Mutating a minibinder against a superfamily II helicase

The target is a superfamily II DNA or RNA helicase from Bacteroidota, or possibly one domain of it.

Target sequence: MSDFSDWEVIDTYSTRQAVEDGFLVRVDQKISKEAGIKYPVYLTRAVWDKYVELPKDFGGVQDLDGRLWDVLFMFMFAARSCDSSTLMYKLNVVLADKGDWEPNEEVDPDLDHNRTIRLVTLKSVIQAQDFDDPSPAIFIMKPSED

Starting binder sequence: MREKIGEVPKDIYFDDGEIFRTSMDVYLDDNGNYYFLPSPKNTLNGLPEEKRLKIKKEMLEFFKKLLKELLKQ

Every structure here is computed, and every statement about binding is a prediction from a modeled interface rather than a measurement.

What does K41R, in the binder's loop, do to the starting design? Predicted affinity is essentially unchanged. The lysine lies against target D110 and L111, while the arginine keeps the positive charge and touches only D110. Elsewhere, binder P40 meets target L91 and binder R52 forms a salt bridge with target E34, but binder L53 leaves target W69. These shifts may cancel out. The starting design remains the incumbent, the best design so far and the parent of the next mutant.

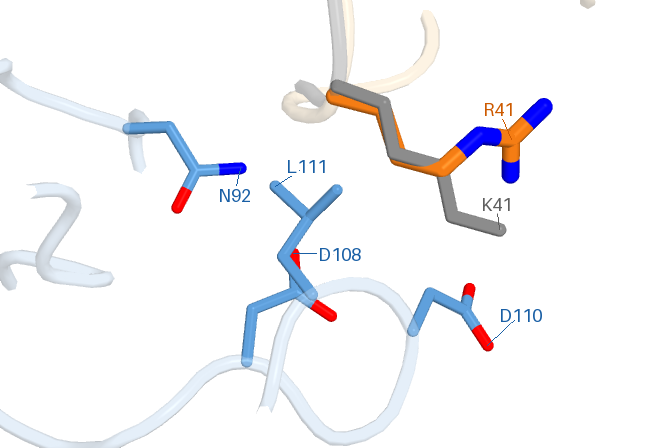
K41R near target D110 and L111, with the old side chain in gray, the new one in orange and target residues in blue. Each close-up shows one of several predicted models, with close polar atoms joined by dashes; the description keeps to bonds found in a majority of the models.

How does the binder fare with K4R in its first strand and Y35S in its third? Predicted affinity stays about level, and neither mutation is kept. Position 4 has no lasting contact with the target as either residue. At position 35, serine rests against target S81 as tyrosine does, which suggests that the aromatic ring contributes little.

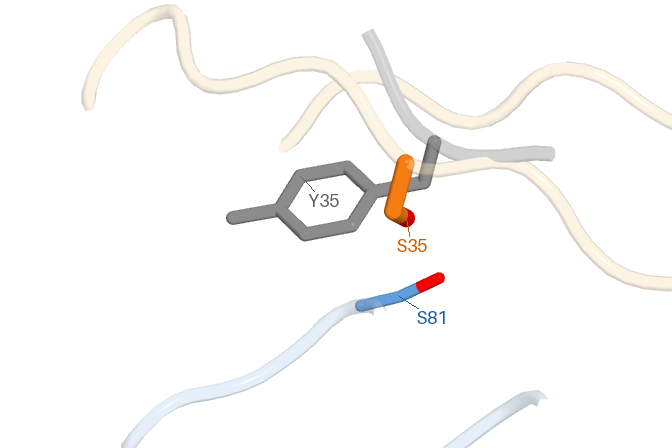
Y35S beside target S81.

What if N45D in the loop is paired with F63K in the binder's helix? Predicted affinity decreases. In the incumbent, N45 hydrogen-bonds to target Q62 and the backbone of target D63, while binder F63 leans on target F77 and R80. The mutant cannot be placed reliably, so its contacts are unknown. An acid near D63 and a base near R80 could each be repelled.

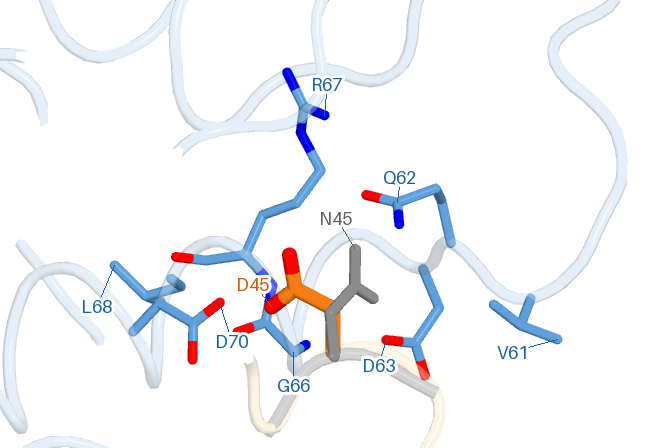
N45D, overlaid on the earlier design's pose, near target Q62, D63 and G66.

What comes of L37W, in the third strand? This mutation decreases predicted affinity. The leucine sits against target F77 and A78, a nonpolar surface suited to its branched side chain. Tryptophan is also hydrophobic but much larger, so crowding is a plausible cause, although the mutant has no dependable bound model to confirm it.

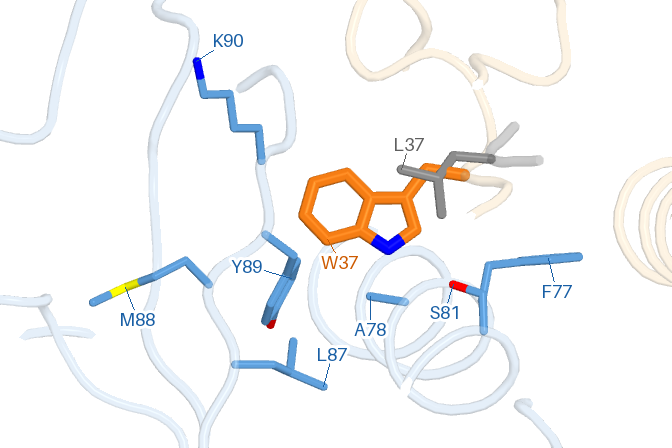
L37W with target F77, A78 and S81.

How does the loop respond to N42I? Predicted affinity increases sharply, and this mutant becomes the incumbent. The asparagine has no consistent partner on the target, whereas isoleucine settles against target F73. Binder P38, L44 and M59 already touch that ring in the starting design, so the new side chain probably extends a hydrophobic cluster. Binder R52 also gains a salt bridge with target D63.

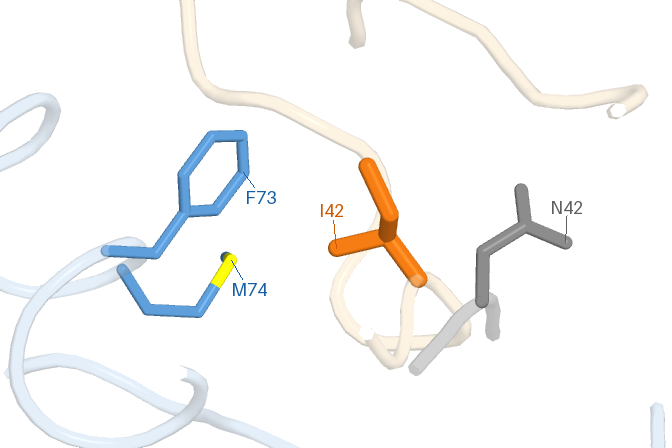
N42I beside target F73 and M74.

With I42 in place, what do L37E in the third strand and N45T in the loop do? Together they cause a large decrease in predicted affinity. The glutamate still touches target A78 but loses F77, and it brings a charge to a nonpolar surface. The threonine hydrogen-bonds to target D70 but gives up the asparagine's contacts with target Q62, D63 and G66. Either change could account for the loss.

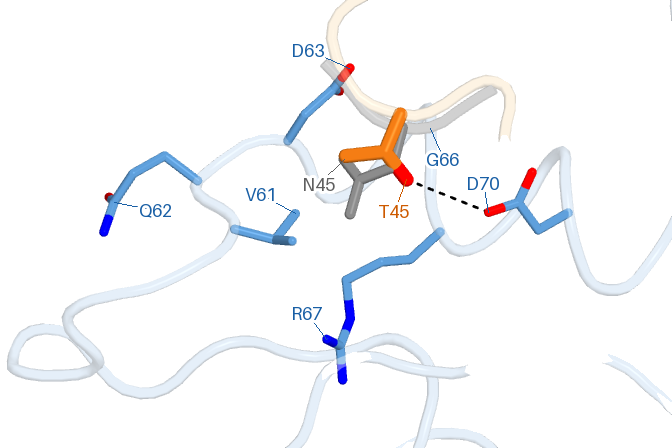
N45T among target Q62, D63, G66 and D70.

What happens when the loop takes I42E and the helix takes L53H? Predicted affinity decreases steeply, and the mutant's position on the target is uncertain. In the incumbent, I42 covers target F73 and L53 touches target W69. Both mutations put a more polar group where a hydrocarbon meets an aromatic ring, which probably makes these surfaces costlier to bury.

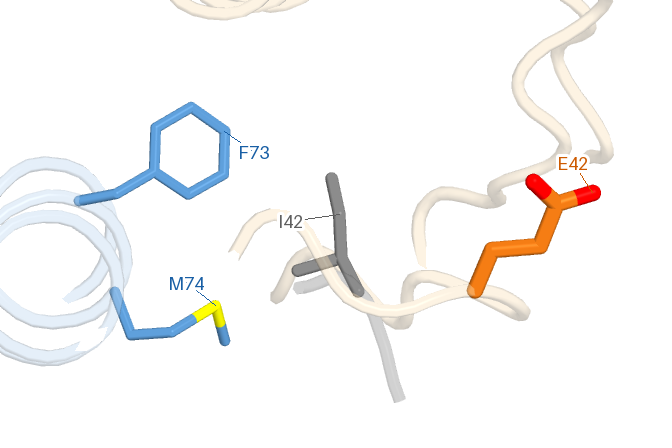
I42E, overlaid on the earlier design's pose, near target F73 and M74.

What is the effect of L44H alone, in the same loop? Predicted affinity decreases. Like leucine, histidine contacts target W69 and F73 and keeps a backbone hydrogen bond to target D70, and it adds a side-chain bond to that aspartate. Binder L60 also reaches target M76. However, binder I42 loses target F73, binder L53 loses target W69, and the backbone of binder F36 releases target S81. The new polar bond seems not to repay this wider disturbance.

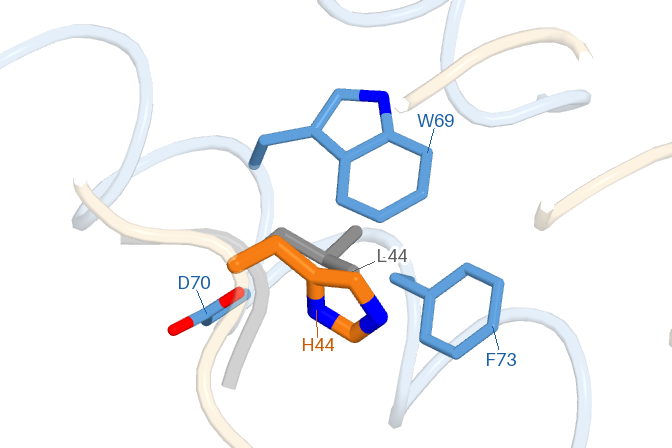
L44H with target W69, D70 and F73.

Where do P40M in the loop and L53Y in the helix lead? They decrease predicted affinity greatly, leaving no trustworthy bound arrangement. Binder P40 hydrogen-bonds through its backbone to target N92 and touches target L119, and binder L53 lies on target W69. Methionine may loosen the loop, or tyrosine may be too bulky, but the pair does not separate these possibilities.

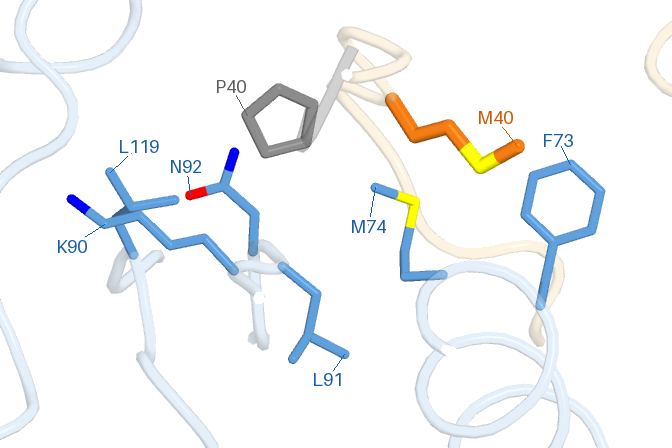
P40M, overlaid on the earlier design's pose, near target K90, N92 and L119.

What does I42Y do in the loop? The result is a large decrease in predicted affinity. Tyrosine fails to keep the isoleucine's contact with target F73 and finds no stable substitute, and binder G46 loses its backbone hydrogen bond to target D63. Since asparagine also fares much worse than isoleucine here, the site appears to prefer a side chain that is both compact and nonpolar.

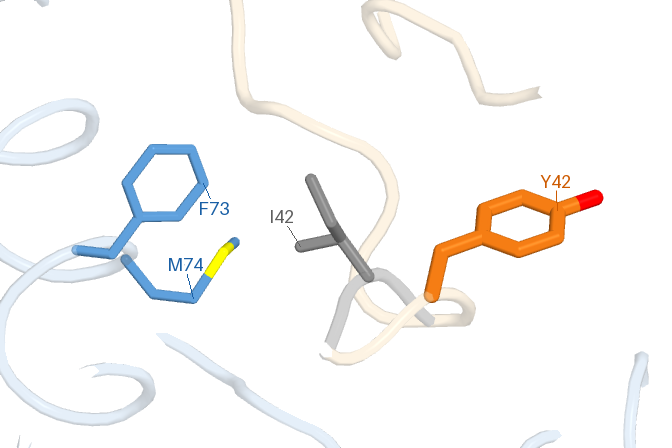
I42Y beside target F73 and M74.

How does the loop handle P40I together with G46I? Predicted affinity decreases markedly, and the mutant cannot be positioned with confidence. The incumbent uses the backbone at both sites, with P40 bonding to target N92 and G46 to target D63. Glycine permits turns that branched residues resist, and proline restricts the chain, so either replacement might reshape the loop.

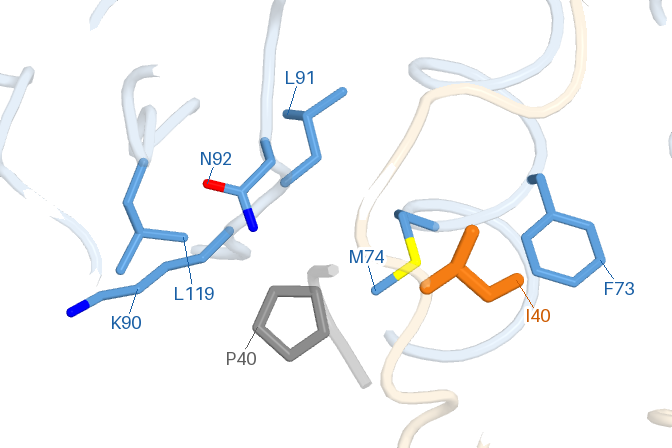
P40I, overlaid on the earlier design's pose, near target K90, N92 and L119.

What about L37I in the strand, combined with N45T in the loop? Predicted affinity decreases by a wide margin. Although isoleucine is an isomer of leucine, it leaves target F77 and A78 and only grazes target M74 and S81. Threonine keeps the contact with target G66 but loses the hydrogen bonds to target Q62 and D63. Both new residues branch close to the backbone, so shape may matter even when polarity is preserved.

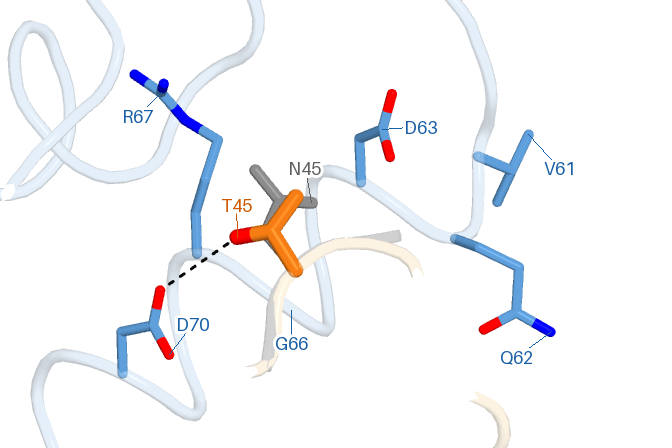
N45T near target Q62, D63 and G66.

What follows from F36A in the third strand and E49K in the helix? Predicted affinity increases, and both mutations pass into the new incumbent. Position 36 bonds to target S81 through its backbone, which alanine does too. At position 49, an acid close to target E34 gives way to a lysine that forms a salt bridge with it. That reversal is a plausible source of the gain, though it is not tested alone. The lysine also approaches the like charge of target K30, and binder G46 loses its bond to target D63.

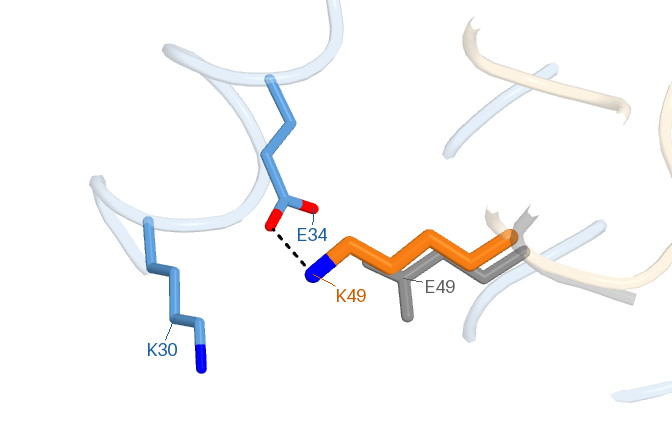
E49K with target K30 and E34.

How do Y35S in the strand and P40V in the loop affect this incumbent? They increase predicted affinity, and both are carried forward. Serine only brushes target S81, where tyrosine makes fuller contact. Valine loses the proline's backbone-to-backbone bond with target N92, but still hydrogen-bonds to that residue, keeps target L119 and adds contact with target K90. Y35S made little difference alongside K4R, which points tentatively to the valine without isolating it.

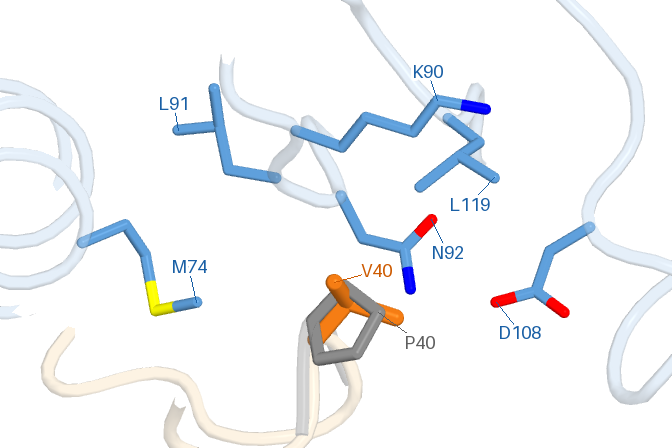
P40V among target K90, N92 and L119.

What if the helix receives both R52N and K56E? Predicted affinity decreases sharply, with no reliable placement for the mutant. In the incumbent, R52 forms a salt bridge with target D63 and lies along target W69. Binder K56 hydrogen-bonds to the backbone of target E34 and touches target A35, W69, F73 and M76. Replacing these long, basic side chains probably sacrifices both packing and attraction to nearby acids.

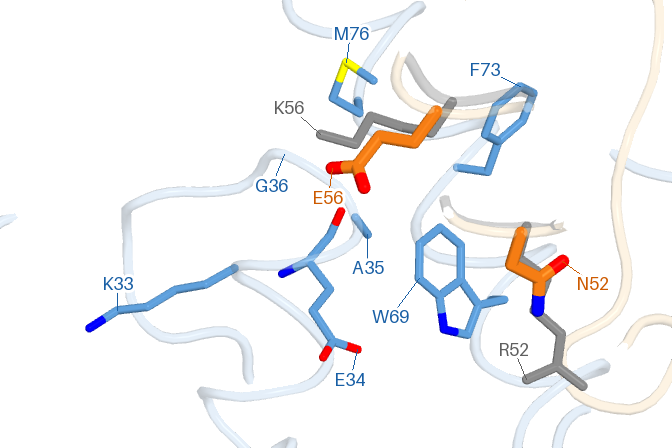
K56E and R52N, overlaid on the earlier design's pose, near target E34, W69 and F73.

How does a mutant with G46V in the loop and F63D in the helix compare? Its predicted affinity decreases greatly. Valine loses the glycine's backbone bond to target D63, present again in this incumbent, and hardly reaches target Q62. Aspartate still touches target F77 and replaces the ring's packing against target R80 with a salt bridge. Although binder L60 gains target M76, binder A36, I42 and T43 lose target S81, F73 and D70, respectively. The added ion pair apparently cannot offset such widespread losses.

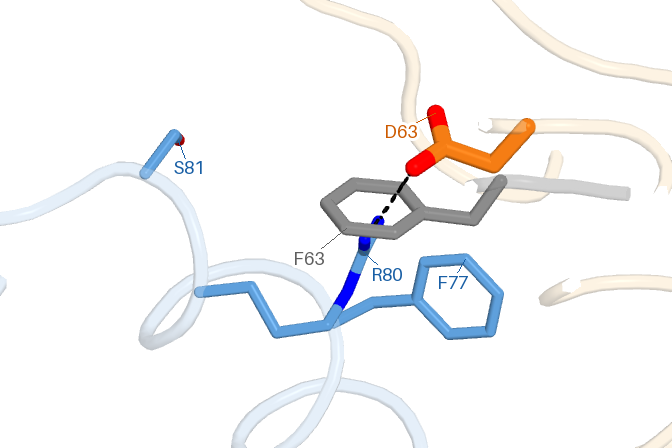
F63D with target F77, R80 and S81.

What does S35Q do in the third strand? Predicted affinity holds roughly steady, so the incumbent keeps its serine. Glutamine makes fuller contact with target S81 and hydrogen-bonds to its backbone. These added contacts do not explain the flat result, though they fit the idea that position 35 contributes little.

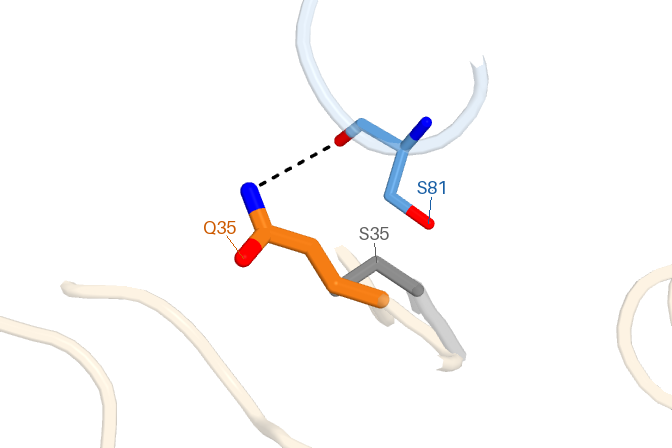
S35Q beside target S81.

What results from N45D in the loop with K56S in the helix? There is a large decrease in predicted affinity. Aspartate keeps the asparagine's contacts and adds others with target R67 and D70, but its charge sits close to the target acids D63 and D70. Of the lysine's partners, serine retains only target F73. Binder R52 also loses its salt bridge with target D63, and binder I55 leaves target F73. Repulsion and lost packing may both contribute.

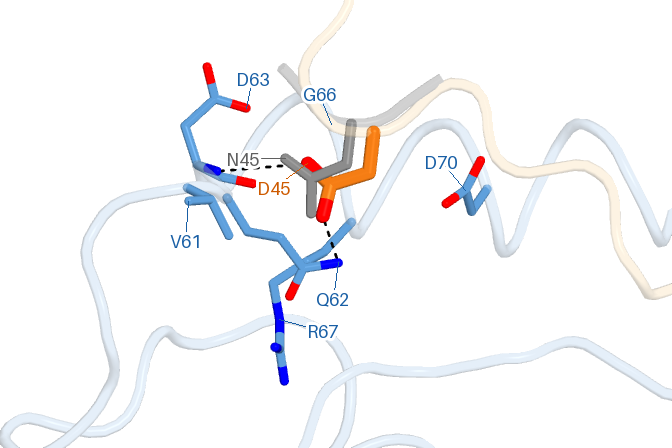
N45D among target Q62, D63, R67 and D70.

What do L44R in the loop and I55G in the helix bring? Predicted affinity decreases steeply, and the bound arrangement is unresolved. In the incumbent, both residues touch target F73, and L44 also meets target W69. Arginine would put a charge into this aromatic patch, while glycine removes a side chain and tends to destabilize helices, so either could be responsible.

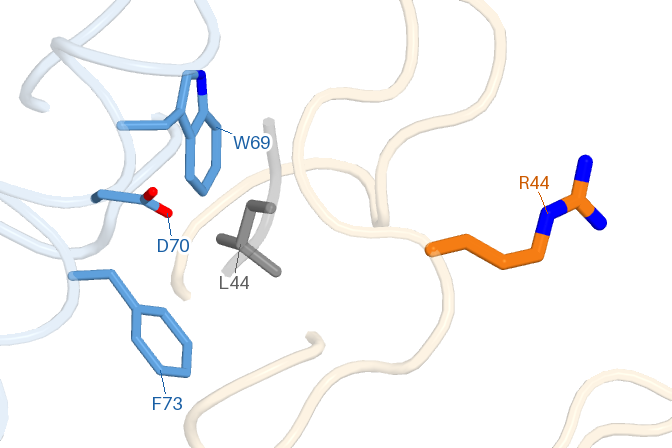
L44R, overlaid on the earlier design's pose, near target W69, D70 and F73.

The best design overall carries Y35S, F36A, P40V, N42I and E49K. Its predicted affinity is far higher than that of the starting design, and its interface is modeled with confidence.

Final binder sequence: MREKIGEVPKDIYFDDGEIFRTSMDVYLDDNGNYSALPSVKITLNGLPKEKRLKIKKEMLEFFKKLLKELLKQ

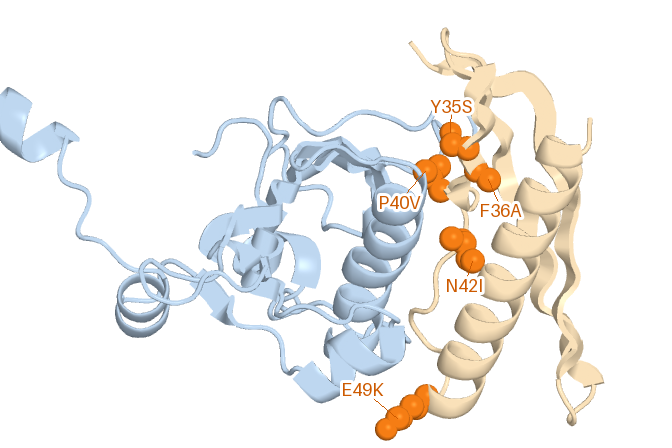
The whole final complex, with the target in pale blue, the binder in pale orange and the side chains that differ from the start as orange spheres.

The predictions favor a binder that covers the target's helical patch of W69, F73 and F77 with well-fitted nonpolar side chains. Binder L37, P38, I42 and L44 supply these from the strand and loop, and L53, I55, M59, L60 and F63 supply them from the helix. Single mutations give the clearest preferences: isoleucine over asparagine or tyrosine at 42, leucine over tryptophan at 37, and leucine over histidine at 44.

Around that patch, the evidence comes mostly from paired mutations and is less certain. It favors long, basic side chains at binder positions 49, 52 and 56, facing target E34 and D63, along with a neutral asparagine at 45 and glycine at 46 for the loop's hydrogen bonds. Valine appears to suit position 40, while position 35 tolerates varied side chains and position 36 can bond through its backbone without a large one. The predictions argue against oversized rings or charges at the nonpolar positions, acids beside the target's acids, and new polar bonds that come at the expense of existing packing.